# Side-chain choices in a minibinder against UPF0179 protein DRO01_00775

The target was UPF0179 protein DRO01_00775, from a Thermoproteota archaeon: MVGAGPERVGGLGRRVVTLIPEGQAKAGYRFLFTGPAEACRRCRLRSVCVENLTEGRVYEVISAIPKKKFPCDLHGGDVVPVEVHIPPIEVAIPKRQAVVGAVLRFRPPGCPSECENRDLCEPPGLKAGDRIKIVEVLPRSLRCPKGEDLAACLVEVQGT

The starting design was a minibinder of 64 residues: NPNAANSPEEAERWAERWEQLLKLMDIMGLSDSQKEEARRIFDAYFRSGKTPFQGIEAILLKFQ

The two are predicted to dock like this:
Amino acid sequence: MVGAGPERVGGLGRRVVTLIPEGQAKAGYRFLFTGPAEACRRCRLRSVCVENLTEGRVYEVISAIPKKKFPCDLHGGDVVPVEVHIPPIEVAIPKRQAVVGAVLRFRPPGCPSECENRDLCEPPGLKAGDRIKIVEVLPRSLRCPKGEDLAACLVEVQGT
Amino acid sequence: NPNAANSPEEAERWAERWEQLLKLMDIMGLSDSQKEEARRIFDAYFRSGKTPFQGIEAILLKFQ
Repeated sequence: MVGAGPERVGGLGRRVVTLIPEGQAKAGYRFLFTGPAEACRRCRLRSVCVENLTEGRVYEVISAIPKKKFPCDLHGGDVVPVEVHIPPIEVAIPKRQAVVGAVLRFRPPGCPSECENRDLCEPPGLKAGDRIKIVEVLPRSLRCPKGEDLAACLVEVQGT
Repeated sequence: NPNAANSPEEAERWAERWEQLLKLMDIMGLSDSQKEEARRIFDAYFRSGKTPFQGIEAILLKFQ
């Protein structure tokens, strides 16, 4: 039923305006922000482009203003305003803790890099100690070589 | 009494977006009178229940 779930999902459901290359300025595009490049530190745009983002977070484009362009020295082309948010992140959670509405601290398991579940156990965009809220438990089966009983969940990063 | 008025959290979000828009308008070289006009437009979007990004779009395209 329309309106049964939240229209804005997440403890960081706050939207942020930033600038990204016009070729990437499409709703649904996701990027990992790894911090400003050297050229961005002296850029006139830095305060609206990179200083408003948190390093290590995945952002998703909600909407764009492709007709308004600003030159970008780093990309060698134009950047355009976009509204972004931190989207829900899929992560493996022990089933005993996988309760919708629960708020947990993210603890990366420190498993070997060759584990088939690595991107679910330690997904990009989550940091050790993050407060995360479970918003959905997904119906995926997960096999853990260490015997952990895991559920795939969508989580929202909470403010800290 | 309908809850058509924005929450304090939404008002704070609009204030944050205004600050981001101000930085863009400075980069565009807009005059103080243009920024005053932009403020009136932005406030009208806030009162009408539009999103902050819709207000930003209208203003950036108006003064482009």

The site combined nonpolar target residues, including Val17, Leu45, Val48, Ile65 and Phe70, with basic loop residues such as Arg14, Arg15, Arg44, Lys67 and Lys68, and the acidic strand residue Glu83. The binder faced it with helices 1 and 3. All structures and binding outcomes here were computer predictions, with nothing measured in the laboratory. Each variant was made from the best design so far, called the current lead, and compared with it.

## 1. E16S

The predicted effect of E16S on binding was neutral. Glu16, on binder helix 1, had formed a salt bridge with target Arg14, whereas the short, uncharged serine made no lasting contact. The bridge therefore appeared dispensable in this design. The starting sequence remained the lead.

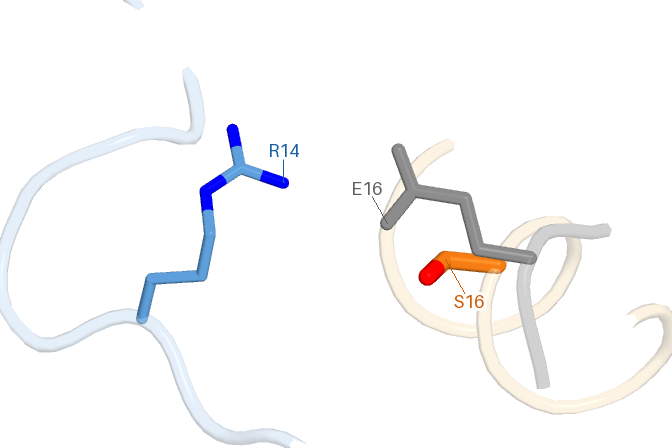
E16S beside target Arg14, with the old side chain in gray, the new one in orange and the target in blue. The close-ups each come from a single predicted structure, whose polar contacts are dashed; the text counts only contacts that most of the models share.

## 2. G55A

Against the current lead, G55A likely tied on predicted binding. Alanine generally suits a helix better than glycine, but neither residue engaged the target steadily from this helix 3 position. The mutation was not kept.

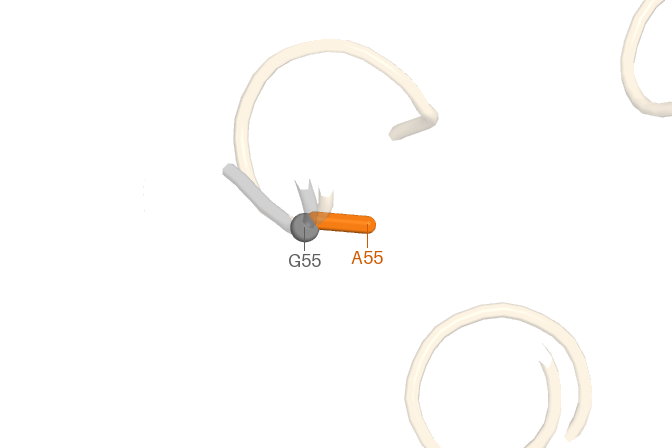
G55A, with no target residue near enough to be drawn.

## 3. E57Y

When E57Y was tried, modelled binding dropped. Glu57, on binder helix 3, had rested against target Ile65. Tyrosine might seem a good partner for that nonpolar residue, but the variant could not be placed reliably on the target, leaving the cause uncertain. The lead kept Glu57.

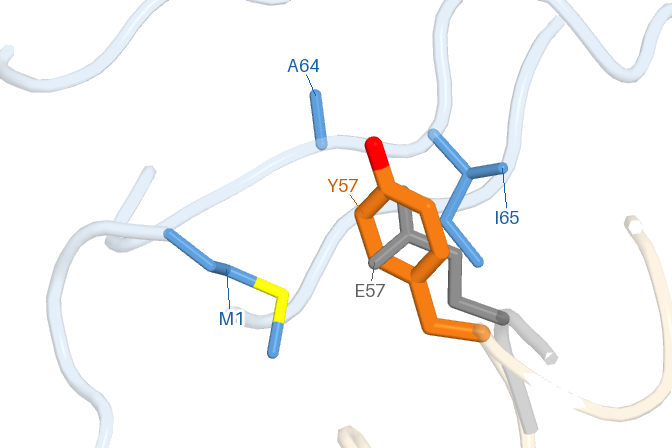
E57Y with target Met1, Ala64 and Ile65.

## 4. M28P

With M28P swapped in, the design was predicted to be a far weaker binder. Met28, on binder helix 1, had lain against target Lys68 and Phe70, and the variant had no dependable binding geometry. Proline lacks both methionine's reach and the backbone NH used in helical hydrogen bonds, so it may have harmed packing and helix shape together. Met28 stayed.

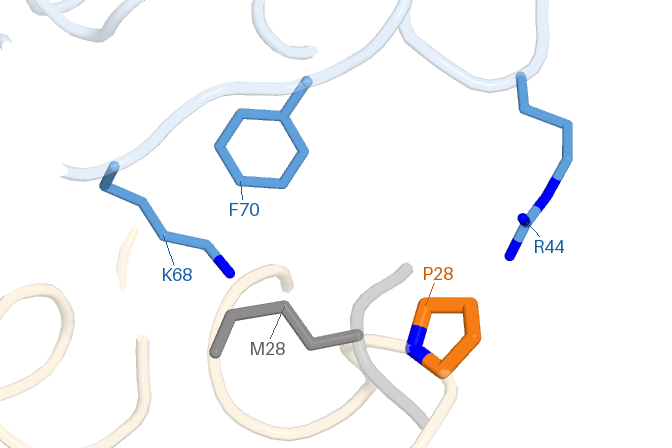
M28P laid onto the earlier design's pose, with target Arg44, Lys68 and Phe70.

## 5. R17E+L24V

The computed effect of R17E+L24V on binding was detrimental. On binder helix 1, Arg17 had leaned on target Arg15, hydrogen-bonded to its backbone and formed a salt bridge with target Glu83. Glu17 only grazed target Arg15 and Val17. Binder Leu24 had touched target Val48 and Phe70, but the shorter valine reached only Val48.

Nearby, binder Lys23 lost its packing against target Ser47, as did binder Ile27 against target Phe70. The charge reversal, the shortening or both could have been responsible, and neither was kept.

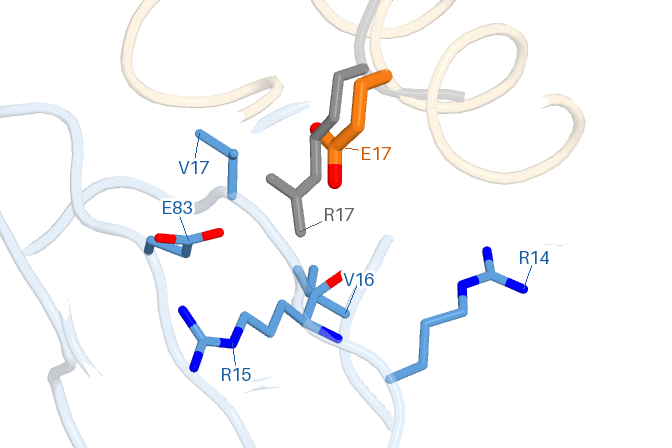
R17E with target Arg14, Arg15, Val16, Val17 and Glu83.

## 6. S7N

Against the current lead, S7N likely won on predicted binding. Neither serine nor asparagine at this binder loop position touched the target consistently, and binder Arg17 stopped leaning on target Arg15. The contacts did not explain the gain. The S7N variant became the lead.

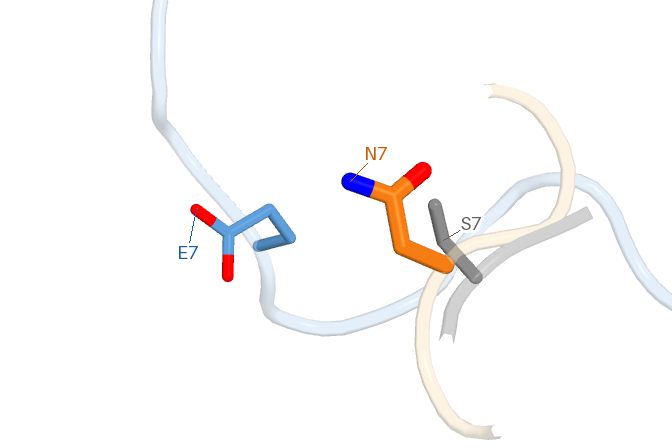
S7N near target Glu7, with the old binder laid onto the new pose.

## 7. R13D

When R13D was tried, modelled binding held steady. In this comparison, neither residue at this helix 1 position had a persistent target partner, which may be why reversing the charge mattered little. Binder Gln20 gained a hydrogen bond to the backbone of target Val17, without evident benefit. The lead was unchanged.

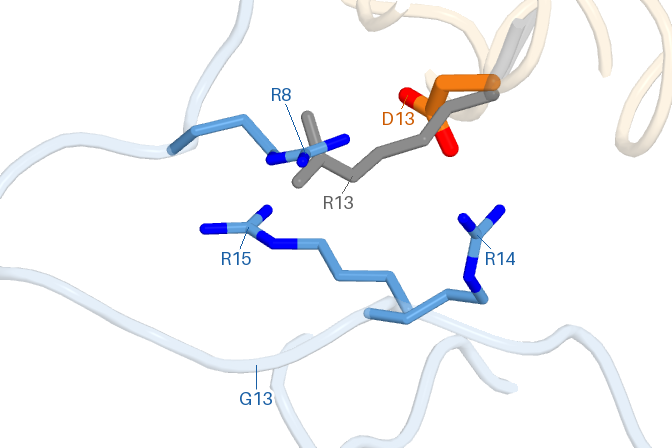
R13D with target Arg8, Gly13, Arg14 and Arg15.

## 8. F53D

Swapping in F53D gave a far weaker predicted binder. Phe53, on binder helix 3, had covered a broad target patch formed by Val17, Ser63, Ala64, Ile65, Val82 and Glu83. With aspartate, no trustworthy arrangement of the complex emerged. A small, charged side chain probably could not replace the ring's nonpolar surface, and target Glu83 may also have repelled it. Phe53 stayed.

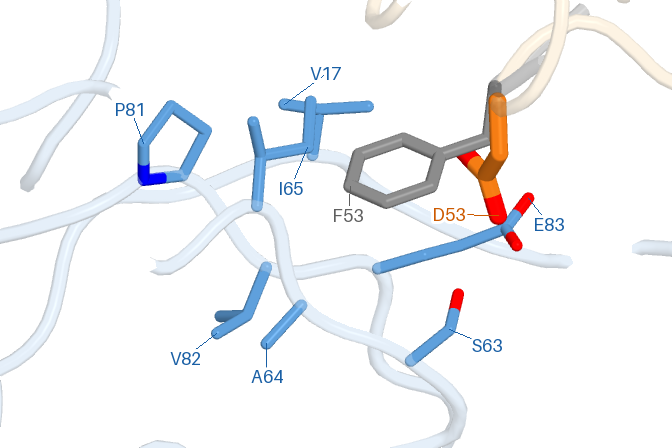
F53D laid onto the earlier design's pose, with target residues including Val17, Ile65, Val82 and Glu83.

## 9. E57F

The predicted effect of E57F on binding was strongly detrimental. Phenylalanine touched target Ile65 just as binder Glu57 had, so the contacts did not account for the loss. Together with E57Y, the result suggested that this helix 3 position tolerated aromatic rings poorly. The mutation was discarded.

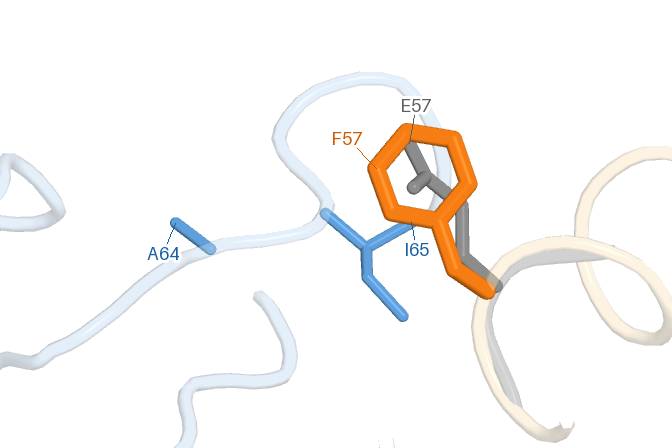
E57F with target Ala64 and Ile65.

## 10. I27F

Against the current lead, I27F likely won on modelled binding. Ile27, on binder helix 1, had met target Arg44, Leu45 and Phe70. Phenylalanine kept those partners and extended to target Pro71. The binder also shifted, bringing its Gln20 against target Val48.

Aromatic rings often sit well against proline and other aromatics, so the larger side chain plausibly covered this patch more fully. I27F joined S7N in the lead.

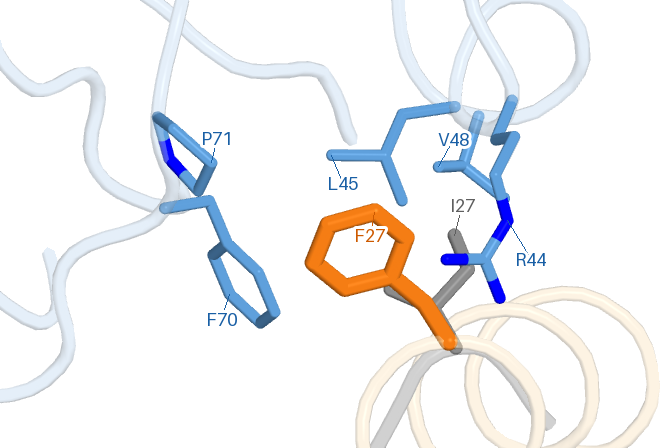
I27F with target Arg44, Leu45, Val48, Phe70 and Pro71.

## 11. E12R+F27I

When E12R+F27I was tried, computed binding fell. Position 12, on binder helix 1, had no stable target contact before or after. Restoring binder Ile27 gave a backbone hydrogen bond to target Arg44 but surrendered target Pro71. As the binder moved, its Gln20 traded target Val48 for Val17, and its Phe53 lost target Pro81.

The loss fitted a reversal of the previous gain, although a contribution from E12R could not be excluded. The lead kept Glu12 and Phe27.

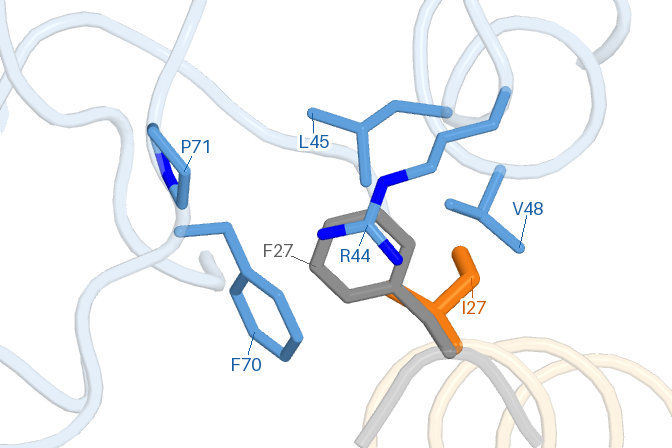
F27I with target Arg44, Leu45, Val48, Phe70 and Pro71.

## 12. R17M+Q20N

With R17M+Q20N swapped in, the design was predicted to be a stronger binder. In the lead's helix 1, Arg17 had formed a salt bridge with target Glu7, hydrogen-bonded to the backbone of target Arg15 and touched target Val17. Methionine retained only the nonpolar contact with Val17. A turn along, binder Gln20 had touched target Val48, while the shorter Asn20 met both Val17 and Val48 and hydrogen-bonded to target Asn52.

The binder resettled, and its Lys23 gained a hydrogen bond to the backbone of target Ser47. Binder Glu9 left target Val9, and binder Arg13 approached the similarly charged target Arg15. A closer fit around the target's Val17 and Val48 may have outweighed these costs, but neither mutation was tested alone. Both entered the lead.

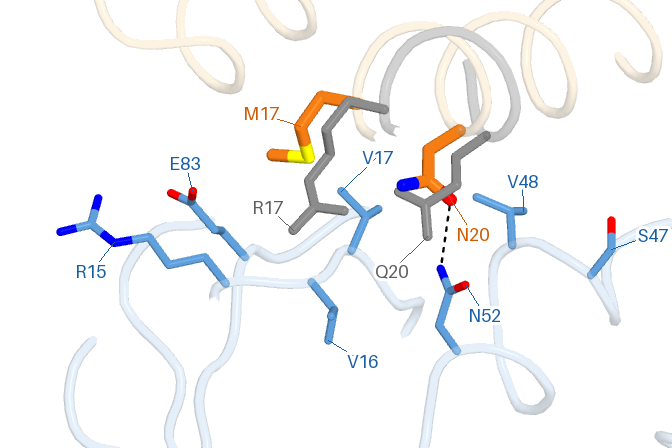
R17M+Q20N with target residues including Arg15, Val17, Val48 and Asn52.

## 13. F27V+F53S

The modelled effect of F27V+F53S on binding was severely detrimental. Binder Val27 touched target Leu45 and made a backbone hydrogen bond to target Arg44, but no longer reached Phe70 or Pro71. Binder Ser53 replaced the ring's broad packing with hydrogen bonds to target Ser63 and Glu83.

The binder shifted, with its Asn20 losing target Val48 and its Lys23 losing the bond to target Ser47. The new polar contacts apparently could not make up for removing both rings, and the pair was rejected.

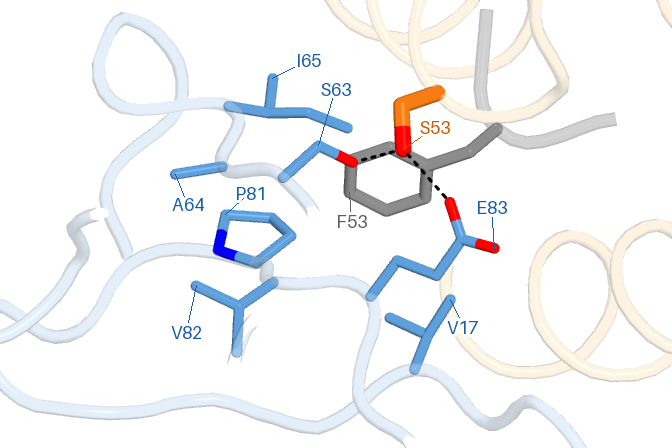
F53S with target residues including Val17, Ser63, Ile65 and Glu83.

## 14. L24V

Against the current lead, L24V likely lost on predicted binding, by a wide margin. Valine still touched target Val48 and Phe70, but binder Asn20 lost target Val17, and binder Lys23 lost its hydrogen bond to the backbone of target Ser47. Valine is shorter than leucine and less comfortable in a helix, so it may have disturbed how helix 1 sat. Here a mutation from variant 5 was harmful on its own, though in a later lead. Leu24 stayed.

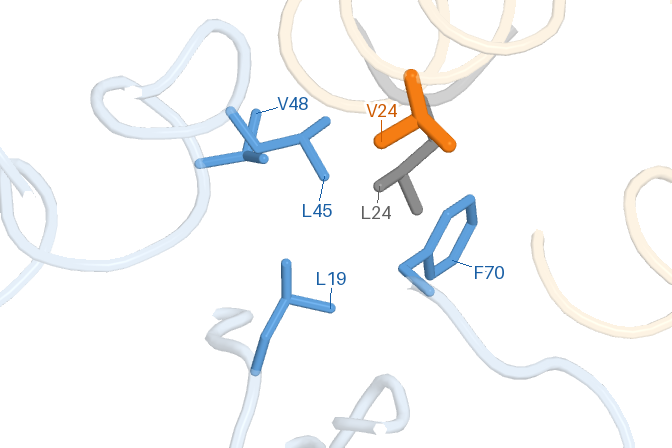
L24V with target Leu19, Leu45, Val48 and Phe70.

## 15. F53H+L61F

When F53H+L61F was tried, modelled binding dropped sharply. On binder helix 3, Phe53 had occupied the patch around target Val17, Ile65 and Val82, and Leu61 had lain against target Lys67. The variant's placement was too uncertain to assign contacts. Histidine is smaller and more polar than phenylalanine, which fitted the other losses involving position 53, but L61F could also have contributed. Neither was kept.

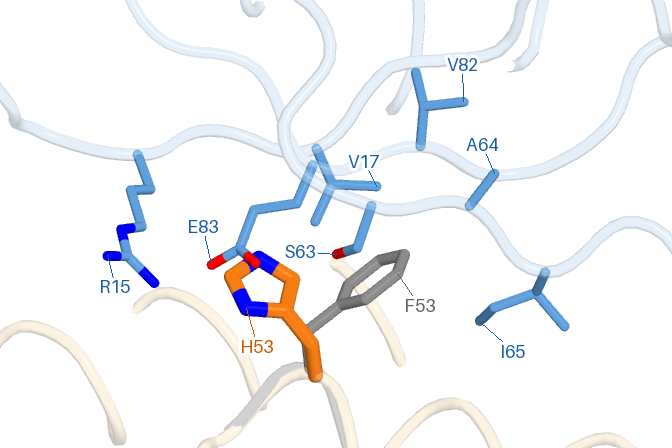
F53H laid onto the earlier design's pose, with target residues including Val17, Ile65, Val82 and Glu83.

## 16. K23T

With K23T swapped in, the design was expected to bind much like the current lead. Lys23, on binder helix 1, had touched target Ser47 and Val48 and hydrogen-bonded to the Ser47 backbone. Threonine also bonded to Ser47, while touching target Leu45 and Val48. That similar mix of polar and nonpolar contact seemed sufficient, even though binder Asn20 lost target Val17 and binder Leu61 lost target Lys67. The lead retained Lys23.

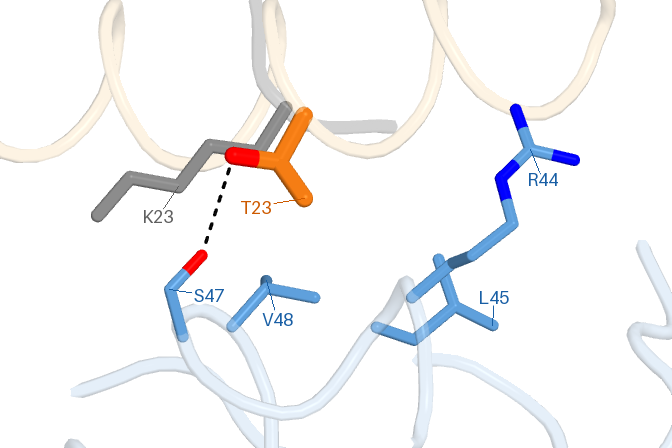
K23T with target Arg44, Leu45, Ser47 and Val48.

## 17. E16R

The predicted effect of E16R on binding was strongly detrimental. Binder Glu16 had paired with target Arg14, and the arginine variant found no convincing position on the target. Serine had been tolerated here in the starting design, so losing the salt bridge was probably not the whole cause. More likely, a bulky positive side chain was repelled by the target's arginine-rich loop. Glu16 stayed.

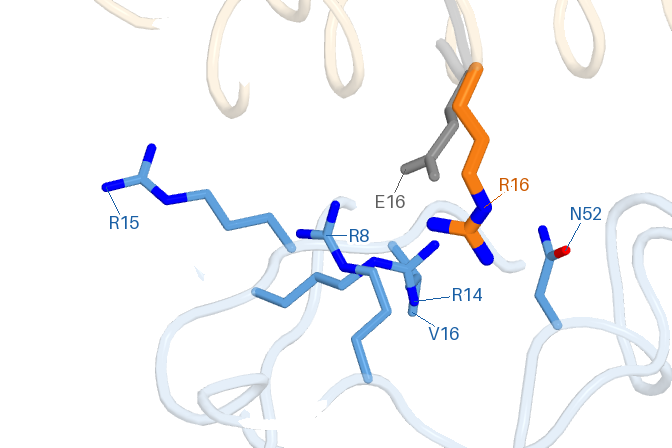
E16R laid onto the earlier design's pose, with target residues including Arg8, Arg14 and Arg15.

## The final design and the target's preferences

The best design overall carried S7N+R17M+Q20N+I27F: NPNAANNPEEAERWAEMWENLLKLMDFMGLSDSQKEEARRIFDAYFRSGKTPFQGIEAILLKFQ

It was predicted to bind far better than the starting design, and its interface was modelled with confidence.

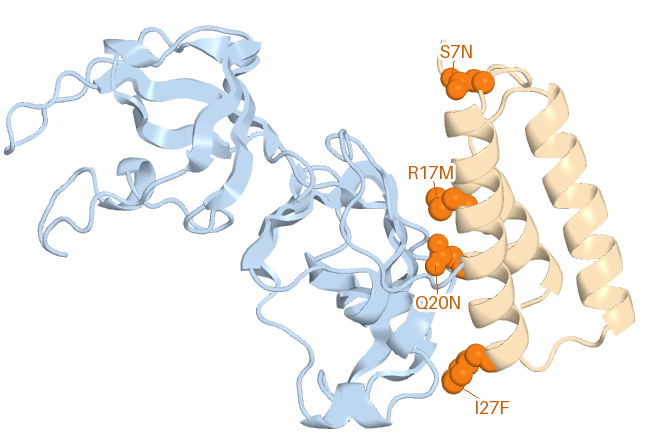
The final complex, with the target in pale blue, the binder in pale orange and the side chains that differ from the start as orange spheres.

The predictions favored an interface carried by large nonpolar side chains. Binder Phe53 covered the patch around target Val17, Ile65 and Val82, while binder Leu24, Phe27 and Met28 gathered around target Phe70, with Phe27 extending to target Pro71. Binder Met17 and Asn20 were favored as a pair, combining contact with target Val17 and a hydrogen bond from Asn20 to target Asn52. Binder Asn7 also helped, for no evident reason.

Elsewhere on the binder, the predictions accepted lysine or threonine at position 23, each able to hydrogen-bond to target Ser47, and glutamate or serine at position 16, near target Arg14. They disfavored arginine at 16, valine at 24, proline at 28, smaller polar residues at 53 and aromatic rings in place of Glu57.